# Mutating an antibody Fv against an anti-sigma factor antagonist

The starting design is an antibody Fv lying across two helical stretches of its target, an anti-sigma factor antagonist (possibly just one domain) from an Acidobacteriota bacterium. Nothing here has been made or assayed, so every structure and every effect on binding is a prediction.

Target: MARRHTRLTPKLRGNSVPLSLTACAVGSVTIIRCSGRIVTGAEADGLRRHVSTLLPDCRDIVLHLGSVAFIDSTGMGTLARLLTSARRCGGDVKLCNVTGEILKVLHITRLNTLFQIHESEEAAVSSFSQGMPGRRVARV

Starting design: VH: DVQLQESGPGLVKPSQSLSLTCSVTGYSLTSNAFWSWIRQFPGNKLEWMGYIDFDGYTDFNPSLKSRFSITRDTSKNQFFLKLNSVTTEDTATYYCTRALQGRGPADFWGQGTSVTVSS VL: DIQLTQTTSSLSASLGDRVTISCRASQDVLLFLNWYQQKPDGTVKLLIYYSDRLHSGVPSRFTASGSGRDYSLAISNLEQEDIATYFCQQILFSPDTFGGGTKLEIK

Predicted structure:
């Protein structure tokens, strides 16, 4: 809460803050917490570049979208490109904390059917430990 | 080994409902996977019909949505298609499939079951 | 819906040959393109996913490439077991769509 207590700043507190990314790791999973807007320009490019520095080594990725206010068509295409990039490396990009407006956009474009979408970071992270094929135990 | 097997009637009369079963062994329907129905018409055209995922959420091809549904019975590890008001245009080979990441790619297919719609 | 065009509906080749099968999408599918093999008995197997990733258990003589709208599957050193129909599939835009198939025969 960097010295901000919703003082005089009107509308959205951040004066339309473009996009802020913070990352952390839980085991082999990288969590990227996105805040602001994922739109055409430096915002979408910045997200793409950040993820590209992680691949192929850090290929199990969670995008926390809970503080994302808006995504345009370029932002949606960027999410799709990130998904193929990670999956082609044998990993995945999973989403968590998707808010109502962002979820509506995912449904309208039907991109929600390509991603695993989880309610929380913890659920998204734990989903990576459920291996591909063979015997599945009751963890899911 | 994951295996999928379609079963159901091979002949259905026009205006009736088509019901098919996909029996799955070697993998739980509630594990992280998406379970689809795909059909192949005479002449080889393939059409994705829809899926049910590990949480029971469904999504369908818009061309079929009003006539088509997918359900499941997790205790028997089976999922089902129902297609209402069939016509001869629904004559096809029906496949069930698994995908681990969304709608596809489909990494396991059943062997297919032929369904003919005629009087 | 996204149309996938496999312009060659059938092709004939000899054992040991190399063949290439093309698939063109009506718009950019962002590498969300898969290839399947359907044997004459109707069995279907995944060969390639996400443009050029080889599925587990598929022989290395199968390769693929492509981006944007244009994708291809290549089969080297053709064997009798390669008699099949080959389909491309895009999965970016719902509903998923398939190419019309390319039937491979070996003479």
């Amino acid at each position: 809460m960097a010295r901000r207590h919703t003082r005089l700043t009107p509308k959205l507190r951040g004066n339309s803050v473009p996009l802020s990314l913070t990352a952390c790791a839980v085991g082999s999973v990288t969590i990227i917490r996105c805040s602001g807007r994922i739109v055409t320009g430096a915002e979408a490019d910045g997200l793409r570049r950040h993820v590209s520095t992680l691949l192929p080594d850090c290929r199990d990725i969670v995008l926390h979208l809970g503080s994302v206010a808006f995504i345009d068509s370029t932002g949606m295409g960027t999410l799709a490109r990130l998904l193929t990039s990670a999956r082609r490396c044998g990993g995945d990009v999973k989403l968590c904390n998707v808010t109502g407006e962002i979820l509506k956009v995912l449904h309208i474009t039907r991109l929600n059917t390509l991603f695993q979408i989880h309610e929380s970071e913890e659920a998204a992270v734990s989903s990576f430990s459920q291996g591909m094929p063979g015997r599945r135990v009751a963890r899911v | 080994d994951v295996q999928l097997q379609e079963s159901g009637p091979g002949l259905v009369k026009p205006s009736q409902s088509l019901s098919l079963t996909c029996s799955v062994t070697g993998y739980s329907l509630t594990s992280n996977a998406f379970w689809s129905w795909i059909r192949q018409f005479p002449g080889n055209k393939l059409e994705w019909m829809g899926y049910i995922d590990f949480d029971g959420y469904t999504d369908f091809n818009p061309s079929l949505k009003s006539r088509f549904s997918i359900t499941r019975d997790t205790s028997k590890n089976q999922f089902f298609l129902k297609l209402n008001s069939v016509t001869t245009e629904d004559t096809a080979t029906y496949y069930c499939t698994r995908a681990l990441q969304g709608r596809g790619p489909a990494d396991f297919w059943g062997q297919g079951t032929s369904v003919t719609v005629s009087s | 819906d996204i149309q996938l065009t496999q312009t060659t509906s059938s092709l004939s080749a000899s054992l040991g040959d190399r063949v290439t099968i093309s698939c063109r999408a009506s718009q950019d599918v962002l590498l969300f393109l898969n290839w399947y093999q359907q044997k004459p008995d109707g069995t279907v197997k995944l060969l390639i996913y996400y443009s050029d990733r080889l599925h587990s258990g598929v022989p290395s003589r199968f390769t693929a490439s492509g981006s944007g709208r244009d994708y291809s599957l290549a089969i080297s050193n053709l064997e009798q077991e390669d008699i099949a129909t080959y389909f491309c599939q895009q999965i970016l835009f719902s509903p998923d769509t398939f190419g019309g198939g390319t039937k491979l025969e070996i003479k």

Numbering is sequential along each chain. Binder residues carry VH or VL, and unlabelled residues belong to the target.

VL covers the helix running from Ala80 to Arg88, with VL Phe32 on a nonpolar patch that includes Leu83 and Leu114, and VL Tyr50 against Arg87. VH lies over Thr113, while VH Asp59 and VL Ser94 share the loop residue Arg110. Each mutant is built on the working design, the best so far, and compared with it.

## Serine in place of VH Asp59, arginine in place of VL Tyr50 and VL Ile91

VH Asp59 forms a salt bridge with Arg110, VL Tyr50 rests on Thr84 and hydrogen-bonds to Arg87 and Arg88, and VL Ile91 grazes Leu114.

The mutant underperforms badly in silico and cannot be placed reliably. Removing an acid and adding arginines probably clashes with this arginine-rich surface.

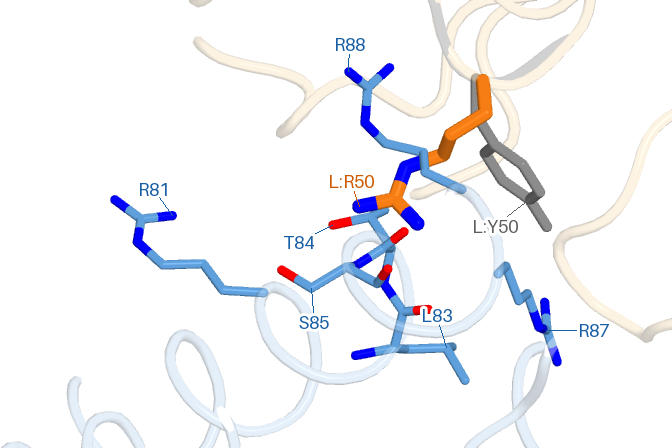
Arginine in place of VL Tyr50, overlaid on the earlier pose near Thr84, Arg87 and Arg88, with the old side chain gray, the new orange and target residues blue. Here and below, any dashes link polar atoms that lie close in one sampled model; a bond that most other predictions lack is treated as absent in the text.

## Tyrosine in place of VH Ser31, glutamate in place of VH Tyr51 and VL Ser94

VH Ser31 has no lasting contact, VH Tyr51 leans on Thr113, and VL Ser94 hydrogen-bonds to Arg110.

These mutations are expected to hurt greatly, and no convincing pose emerges. An acid near Arg110 looks attractive, but any gain may be outweighed by losing the ring on Thr113.

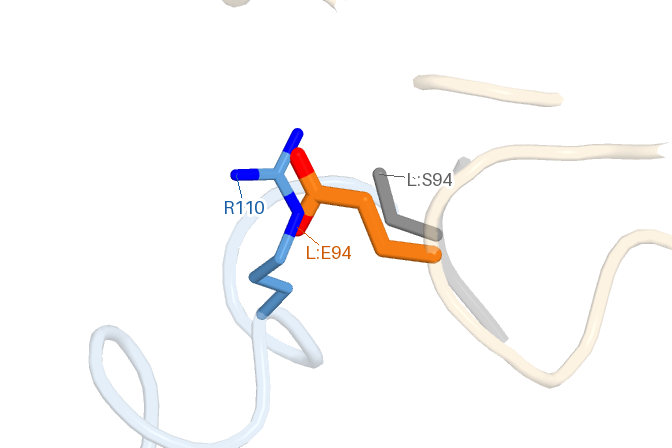
Glutamate in place of VL Ser94, overlaid on the earlier pose beside Arg110.

## Asparagine in place of VH Ser31, tryptophan in place of VH Phe60, aspartate in place of VL Ser94

VH Ser31 is free of steady contacts, VH Phe60 brushes Arg110, and VL Ser94 sits against that arginine.

The modelled interface deteriorates sharply, leaving the pose uncertain. Both mutants with an acid at VL 94 fare poorly, though both also change VH Ser31, so the cause is unresolved.

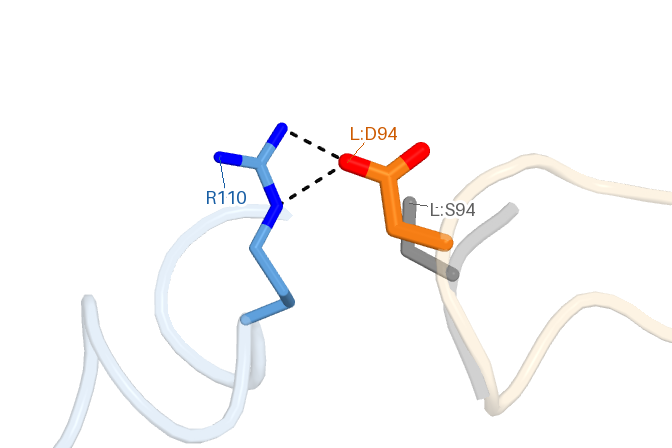
Aspartate in place of VL Ser94, beside Arg110.

## Phenylalanine in place of VH Tyr57, isoleucine in place of VH Leu100, glutamate in place of VL Leu31

VH Tyr57 skims His107 and Asn112, VH Leu100 has no steady partner, and VL Leu31 lies against Arg88.

This mutant outperforms the start in silico and becomes the working design. VH Phe57 meets Arg139, while VH Ile100 remains uninvolved. VL Glu31 stays against Arg88, plausibly offering a better charge match, although no salt bridge appears. Elsewhere, VH Phe34 settles on Thr113 and VL Ser94 loses its hydrogen bond.

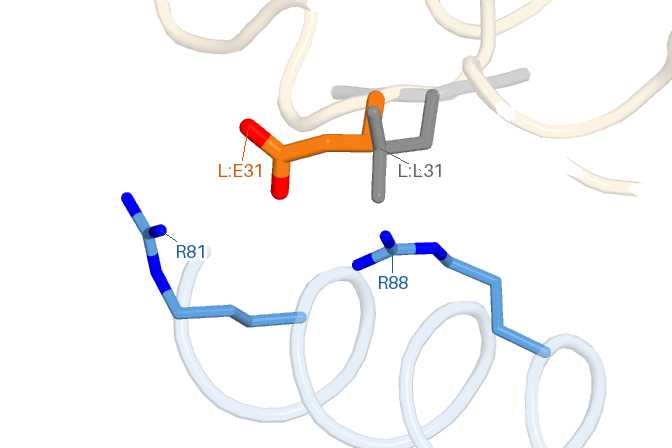
Glutamate in place of VL Leu31, near Arg81 and Arg88.

## Leucine in place of VH Phe57, isoleucine in place of VL Phe32, serine in place of VL Asp52

VH Phe57 contacts Arg139, VL Phe32 covers Ala80, Leu83, Thr84 and Leu114, and VL Asp52 pairs with Arg88.

The set is expected to hurt substantially. VH Leu57 keeps its contact, but VL Ile32 hardly reaches the patch and VL Ser52 gives up the salt bridge. VL Glu31 takes over that pairing, so the missing ring at VL 32 is the likelier cost.

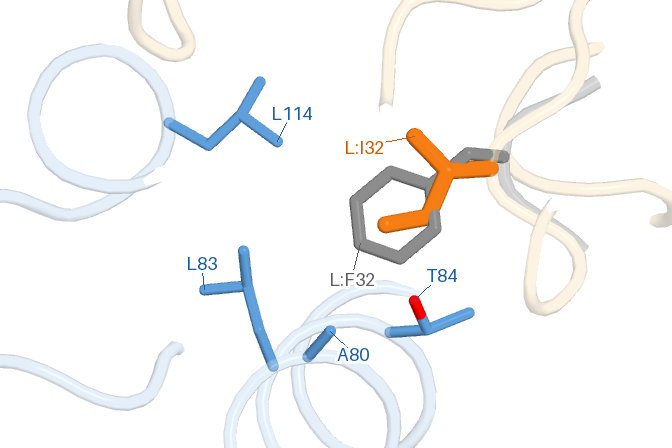
Isoleucine in place of VL Phe32, facing Ala80, Leu83, Thr84 and Leu114.

## Phenylalanine in place of VH Tyr51 and VL Tyr50, glutamine in place of VL Ile91

VH Tyr51 now only grazes Thr113, VL Tyr50 hydrogen-bonds to Arg87 and the Arg88 backbone, and VL Ile91 brushes Leu114.

The result underperforms heavily in silico, without a dependable pose. Either lost hydroxyl could matter, as could a polar amide beside Leu114.

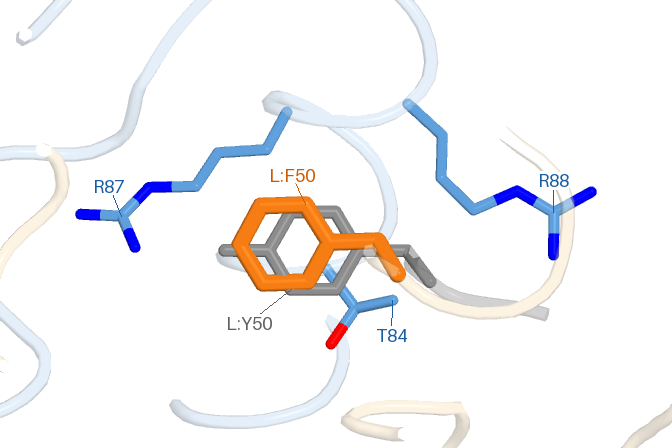
Phenylalanine in place of VL Tyr50, near Thr84, Arg87 and Arg88.

## Glycine in place of VH Phe34, tyrosine in place of VH Asp55, aspartate in place of VL Leu30

VH Phe34 rests on Thr113, VH Asp55 skims Arg136, and VL Leu30 lightly touches Gly77, Ala80, Arg81 and Thr84.

The modelled interface deteriorates severely, and no placement is trustworthy. Stripping nonpolar cover from both helical stretches may be responsible.

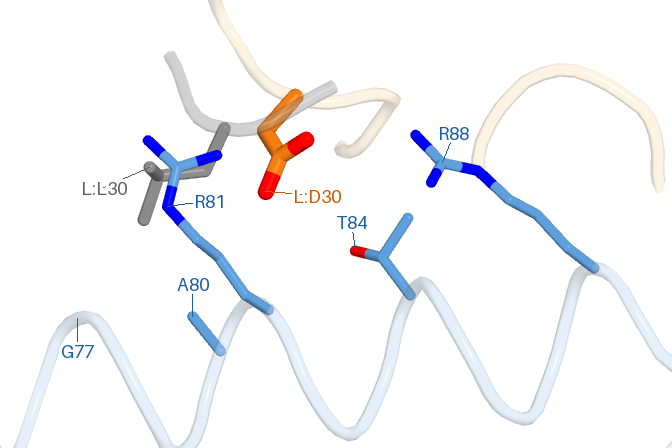
Aspartate in place of VL Leu30, near Ala80, Arg81 and Thr84.

## Leucine in place of VH Tyr51, tyrosine in place of VH Arg103, glutamate in place of VL Ile91

VH Arg103 hydrogen-bonds to Thr113 and lies against Leu114, which VH Tyr51 and VL Ile91 respectively just reach.

Together these are expected to hurt a great deal, and the pose becomes unreliable. A charge beside Leu114 may be costly, but all three mutations disturb the same spot.

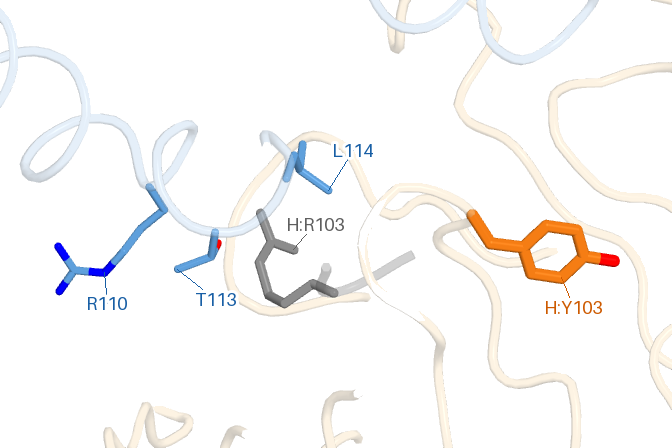
Tyrosine in place of VH Arg103, overlaid on the earlier pose near Thr113 and Leu114.

## Glutamate in place of VH Arg103, alanine in place of VH Pro105, phenylalanine in place of VL Tyr50

VH Arg103 holds Thr113 and Leu114, VH Pro105 makes no steady contact, and VL Tyr50 engages Arg87 and Arg88.

The modelled interface improves, and all three mutations join the working design. The Fv shifts, with VL Phe50 lying on Thr84 and Arg87, VH Glu103 only skimming its old partners and VH Ala105 staying clear. VH Trp48 and VH Tyr51 reach Arg110, while VH Asp59 loses its salt bridge.

Reversing a positive charge may suit this basic surface. Phenylalanine at VL 50 has also appeared in a poor mutant, so its effect cannot be judged apart from its companions.

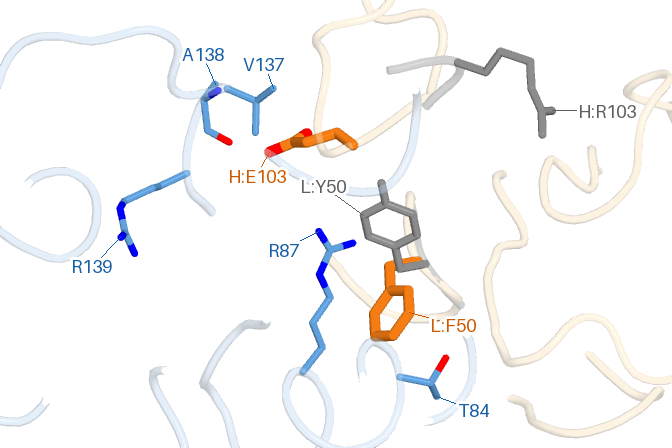
Phenylalanine in place of VL Tyr50 and glutamate in place of VH Arg103, near Thr84, Arg87 and Arg139, with the old binder overlaid on the new pose.

## Tryptophan in place of VL Phe50, lysine in place of VL Ile91, glutamate in place of VL Asp96

VL Phe50 spans Thr84 and Arg87, VL Ile91 now sits firmly on Leu114, and VL Asp96 pairs with Arg110.

The mutant underperforms by a wide margin in silico. In a shifted pose, VL Trp50 retains only Arg87, VL Lys91 scarcely reaches Leu114, and VL Glu96 loses the salt bridge. Every polar replacement at VL 91 accompanies a large loss, suggesting that Leu114 needs a nonpolar neighbour.

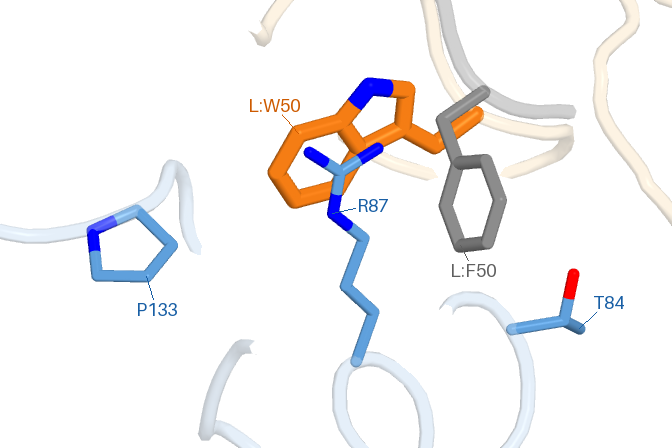
Tryptophan in place of VL Phe50, near Thr84 and Arg87.

## Tyrosine in place of VH Phe34, phenylalanine in place of VH Gly102, threonine in place of VL Leu30

VH Phe34 covers Asn112 and Thr113, and the VH Gly102 backbone hydrogen-bonds to Arg87 and Thr113. VL Leu30 contacts Ala80 and Arg81, with a backbone bond to Thr84.

This combination is expected to hurt. VL Thr30 preserves its contacts, but VH Tyr34 loses Asn112, and VH Phe102 trades the Thr113 bond for packing on Phe115, Gln116 and Pro133. The pose moves, gaining salt bridges to Arg81 and Arg139 that apparently cannot offset lost hydrogen bonds around Asn112.

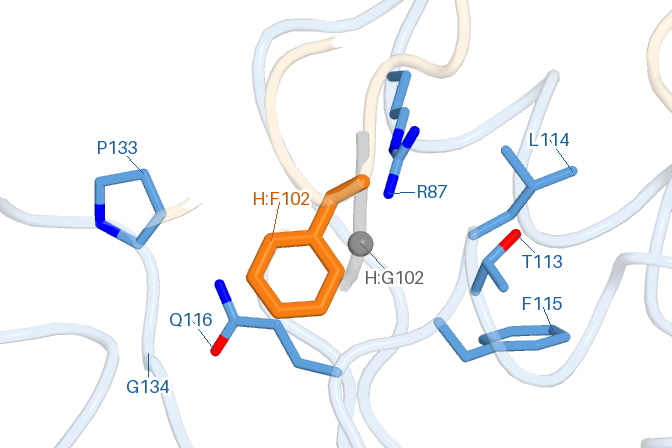
Phenylalanine in place of VH Gly102, among Arg87, Thr113, Phe115 and Gln116.

## Valine in place of VH Phe54, alanine in place of VH Gly102, histidine in place of VL Arg53

VH Phe54 has no steady partner, VH Gly102 bridges Arg87 and Thr113, and VL Arg53 hydrogen-bonds to the Arg87 backbone.

The modelled interface deteriorates markedly. VH Val54 remains uninvolved, and VH Ala102 keeps both bonds while adding Phe115 and Gln116. The shorter VL His53 loses its hydrogen bond and VH Phe34 leaves Asn112, but these changes only partly explain so large a drop.

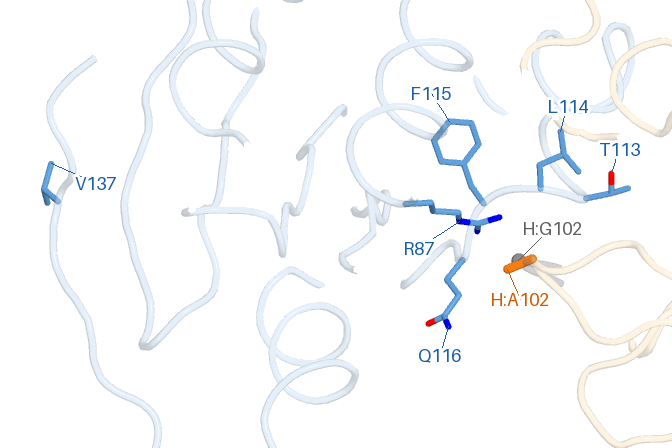
Alanine in place of VH Gly102, among Arg87, Thr113, Phe115 and Gln116.

## Glycine in place of VH Asn32, glutamate in place of VH Asp59, valine in place of VL Asp96

VH Asn32 lies against Arg135, VH Asp59 just reaches His107 and Arg110, and VL Asp96 holds the salt bridge to Arg110.

The mutant outperforms the working design in silico and replaces it. VH Gly32 loses contact and VL Val96 merely grazes Arg110, but as the pose shifts, VH Glu59 takes over the salt bridge and the VL Ile91 backbone bonds to the same arginine. Glutamate's extra reach may allow this arrangement, though no mutation is tested alone.

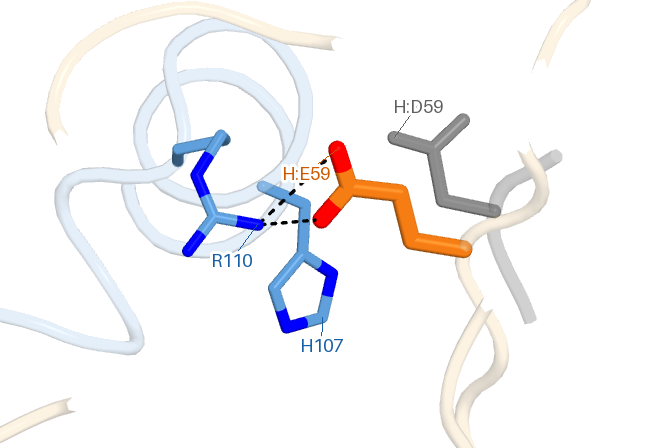
Glutamate in place of VH Asp59, near His107 and Arg110.

## Tyrosine in place of VH Phe57 and VL Phe50, leucine in place of VL Glu31

VH Phe57 now rests on His107, VL Phe50 on Thr84 and Arg87, and VL Glu31 touches Thr84 while pairing with Arg88.

Restoring these starting residues is expected to hurt considerably. VH Tyr57 keeps His107, but VL Tyr50 loses Thr84 and VL Leu31 loses Arg88. Weaker coverage of that helix is the likely reason.

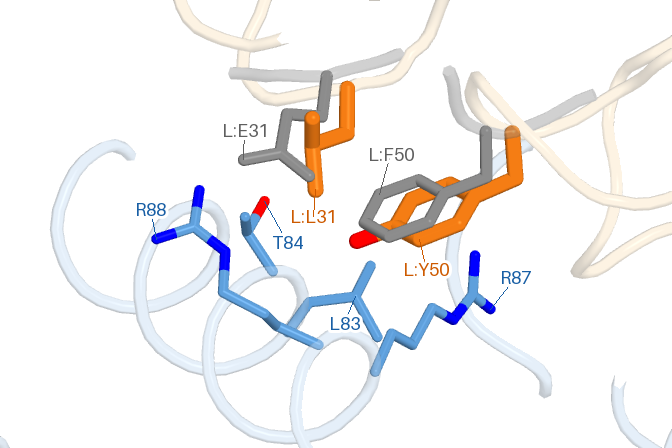
Tyrosine in place of VL Phe50 and leucine in place of VL Glu31, near Thr84, Arg87 and Arg88.

## Glycine in place of VH Tyr51, arginine in place of VH Gly104, leucine in place of VL Ser94

VH Tyr51 hydrogen-bonds to Asn112 and rests on Thr113, which VH Gly104 skims. VL Ser94 lies against Arg110.

In silico, the mutant underperforms drastically and finds no credible pose. Deleting the ring probably leaves a gap, while arginine adds bulk and charge where there may be little room.

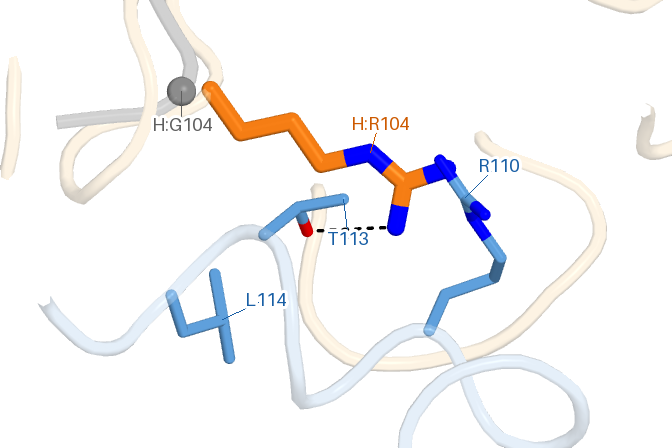
Arginine in place of VH Gly104, near Arg110, Thr113 and Leu114.

## Asparagine in place of VH Tyr51, aspartate in place of VH Glu103, histidine in place of VL Phe32

VH Tyr51 engages Asn112 and Thr113, VH Glu103 brushes Thr113, and VL Phe32 covers Leu83 and Leu114.

The modelled interface deteriorates. VH Asp103 behaves like the glutamate, but VH Asn51 abandons both partners and VL His32 keeps only Leu114. VL Asp52 also loses a salt bridge to Arg139. The smaller, polar replacements at VH 51 and VL 32 probably fill their sites less well.

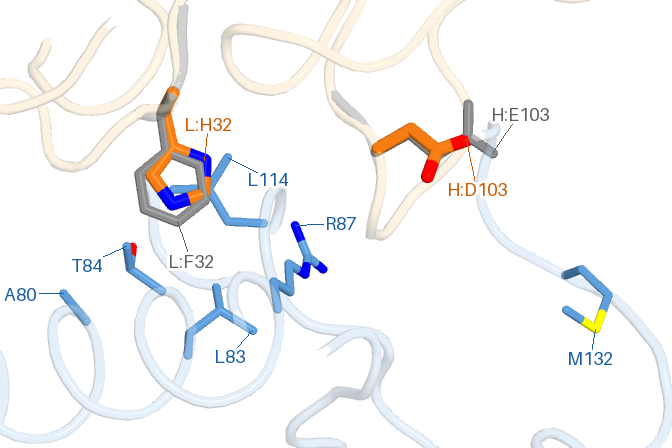
Histidine in place of VL Phe32 and aspartate in place of VH Glu103, near Leu83, Arg87 and Leu114.

## Tyrosine in place of VH Phe57 and VL Phe50, isoleucine in place of VL Leu92

VH Phe57 contacts His107, VL Phe50 spans Thr84 and Arg87, and VL Leu92 lightly touches Ala80, Leu114 and residues 109 to 111 of the target.

These mutations are expected to hurt badly. VH Tyr57 keeps His107, VL Ile92 packs against Leu114, and VL Tyr50 gains a hydrogen bond to Arg87 but loses Thr84. VL Leu30 leaves Ala80, and VL Asp52 leaves Arg139. Both mutants restoring these tyrosines fall far behind, suggesting that at least one hydroxyl suits this pose poorly.

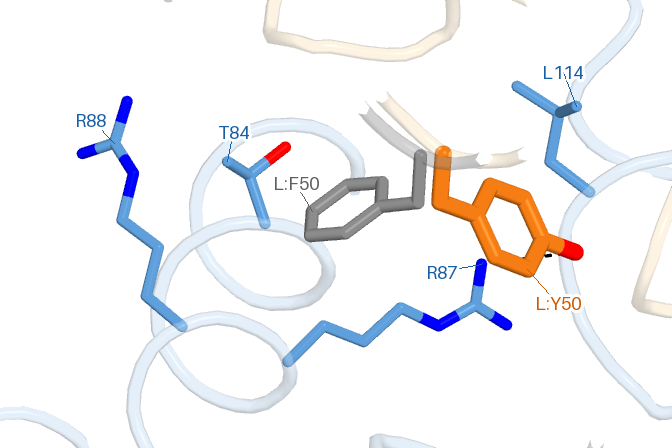
Tyrosine in place of VL Phe50, near Thr84, Arg87 and Arg88.

## The final design and what the target wants

The best design overall is the mutant that introduces VH Gly32, VH Glu59 and VL Val96. It inherits VH Phe57, VH Ile100, VH Glu103, VH Ala105, VL Glu31 and VL Phe50. It far outperforms the start in silico, with a confidently predicted interface.

Final design: VH: DVQLQESGPGLVKPSQSLSLTCSVTGYSLTSGAFWSWIRQFPGNKLEWMGYIDFDGFTEFNPSLKSRFSITRDTSKNQFFLKLNSVTTEDTATYYCTRAIQGEGAADFWGQGTSVTVSS VL: DIQLTQTTSSLSASLGDRVTISCRASQDVLEFLNWYQQKPDGTVKLLIYFSDRLHSGVPSRFTASGSGRDYSLAISNLEQEDIATYFCQQILFSPVTFGGGTKLEIK

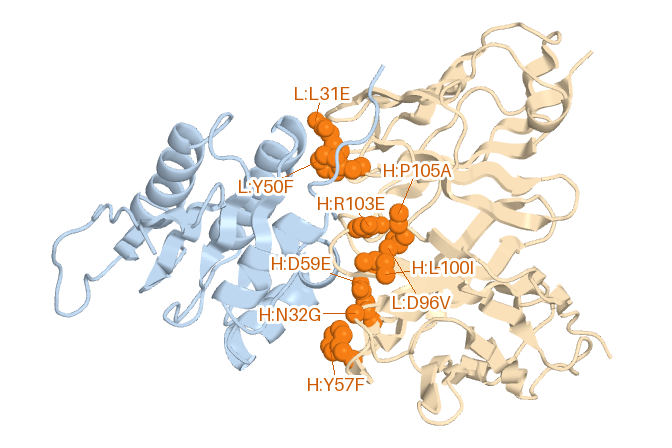
The final complex, with the target pale blue, the binder pale orange and side chains differing from the start as orange spheres.

The predictions favor an aromatic and nonpolar centre ringed by well-placed acids. Leu83 and Leu114 are best covered by VL Phe32, with VL Ile91 also on Leu114. VL Phe50 suits Thr84 and Arg87, while VH Phe34 and VH Tyr51 cover Thr113, the tyrosine also bonding to Asn112. VH Phe57 rests on His107. Around them, VH Glu59 pairs with Arg110, VL Glu31 with Arg88 and VL Asp52 with Arg139. Glycine at VH 102 supplies backbone bonds to Arg87 and Thr113, and VL Arg53 reaches the Arg87 backbone.

Because the mutations come in groups, these preferences are inferences. The predictions argue against adding positive charge, putting polar groups at VL 91, shrinking the central rings, enlarging VH 102 or replacing VH Tyr51. Even on this basic surface, extra acids are favored only where they leave the packing intact.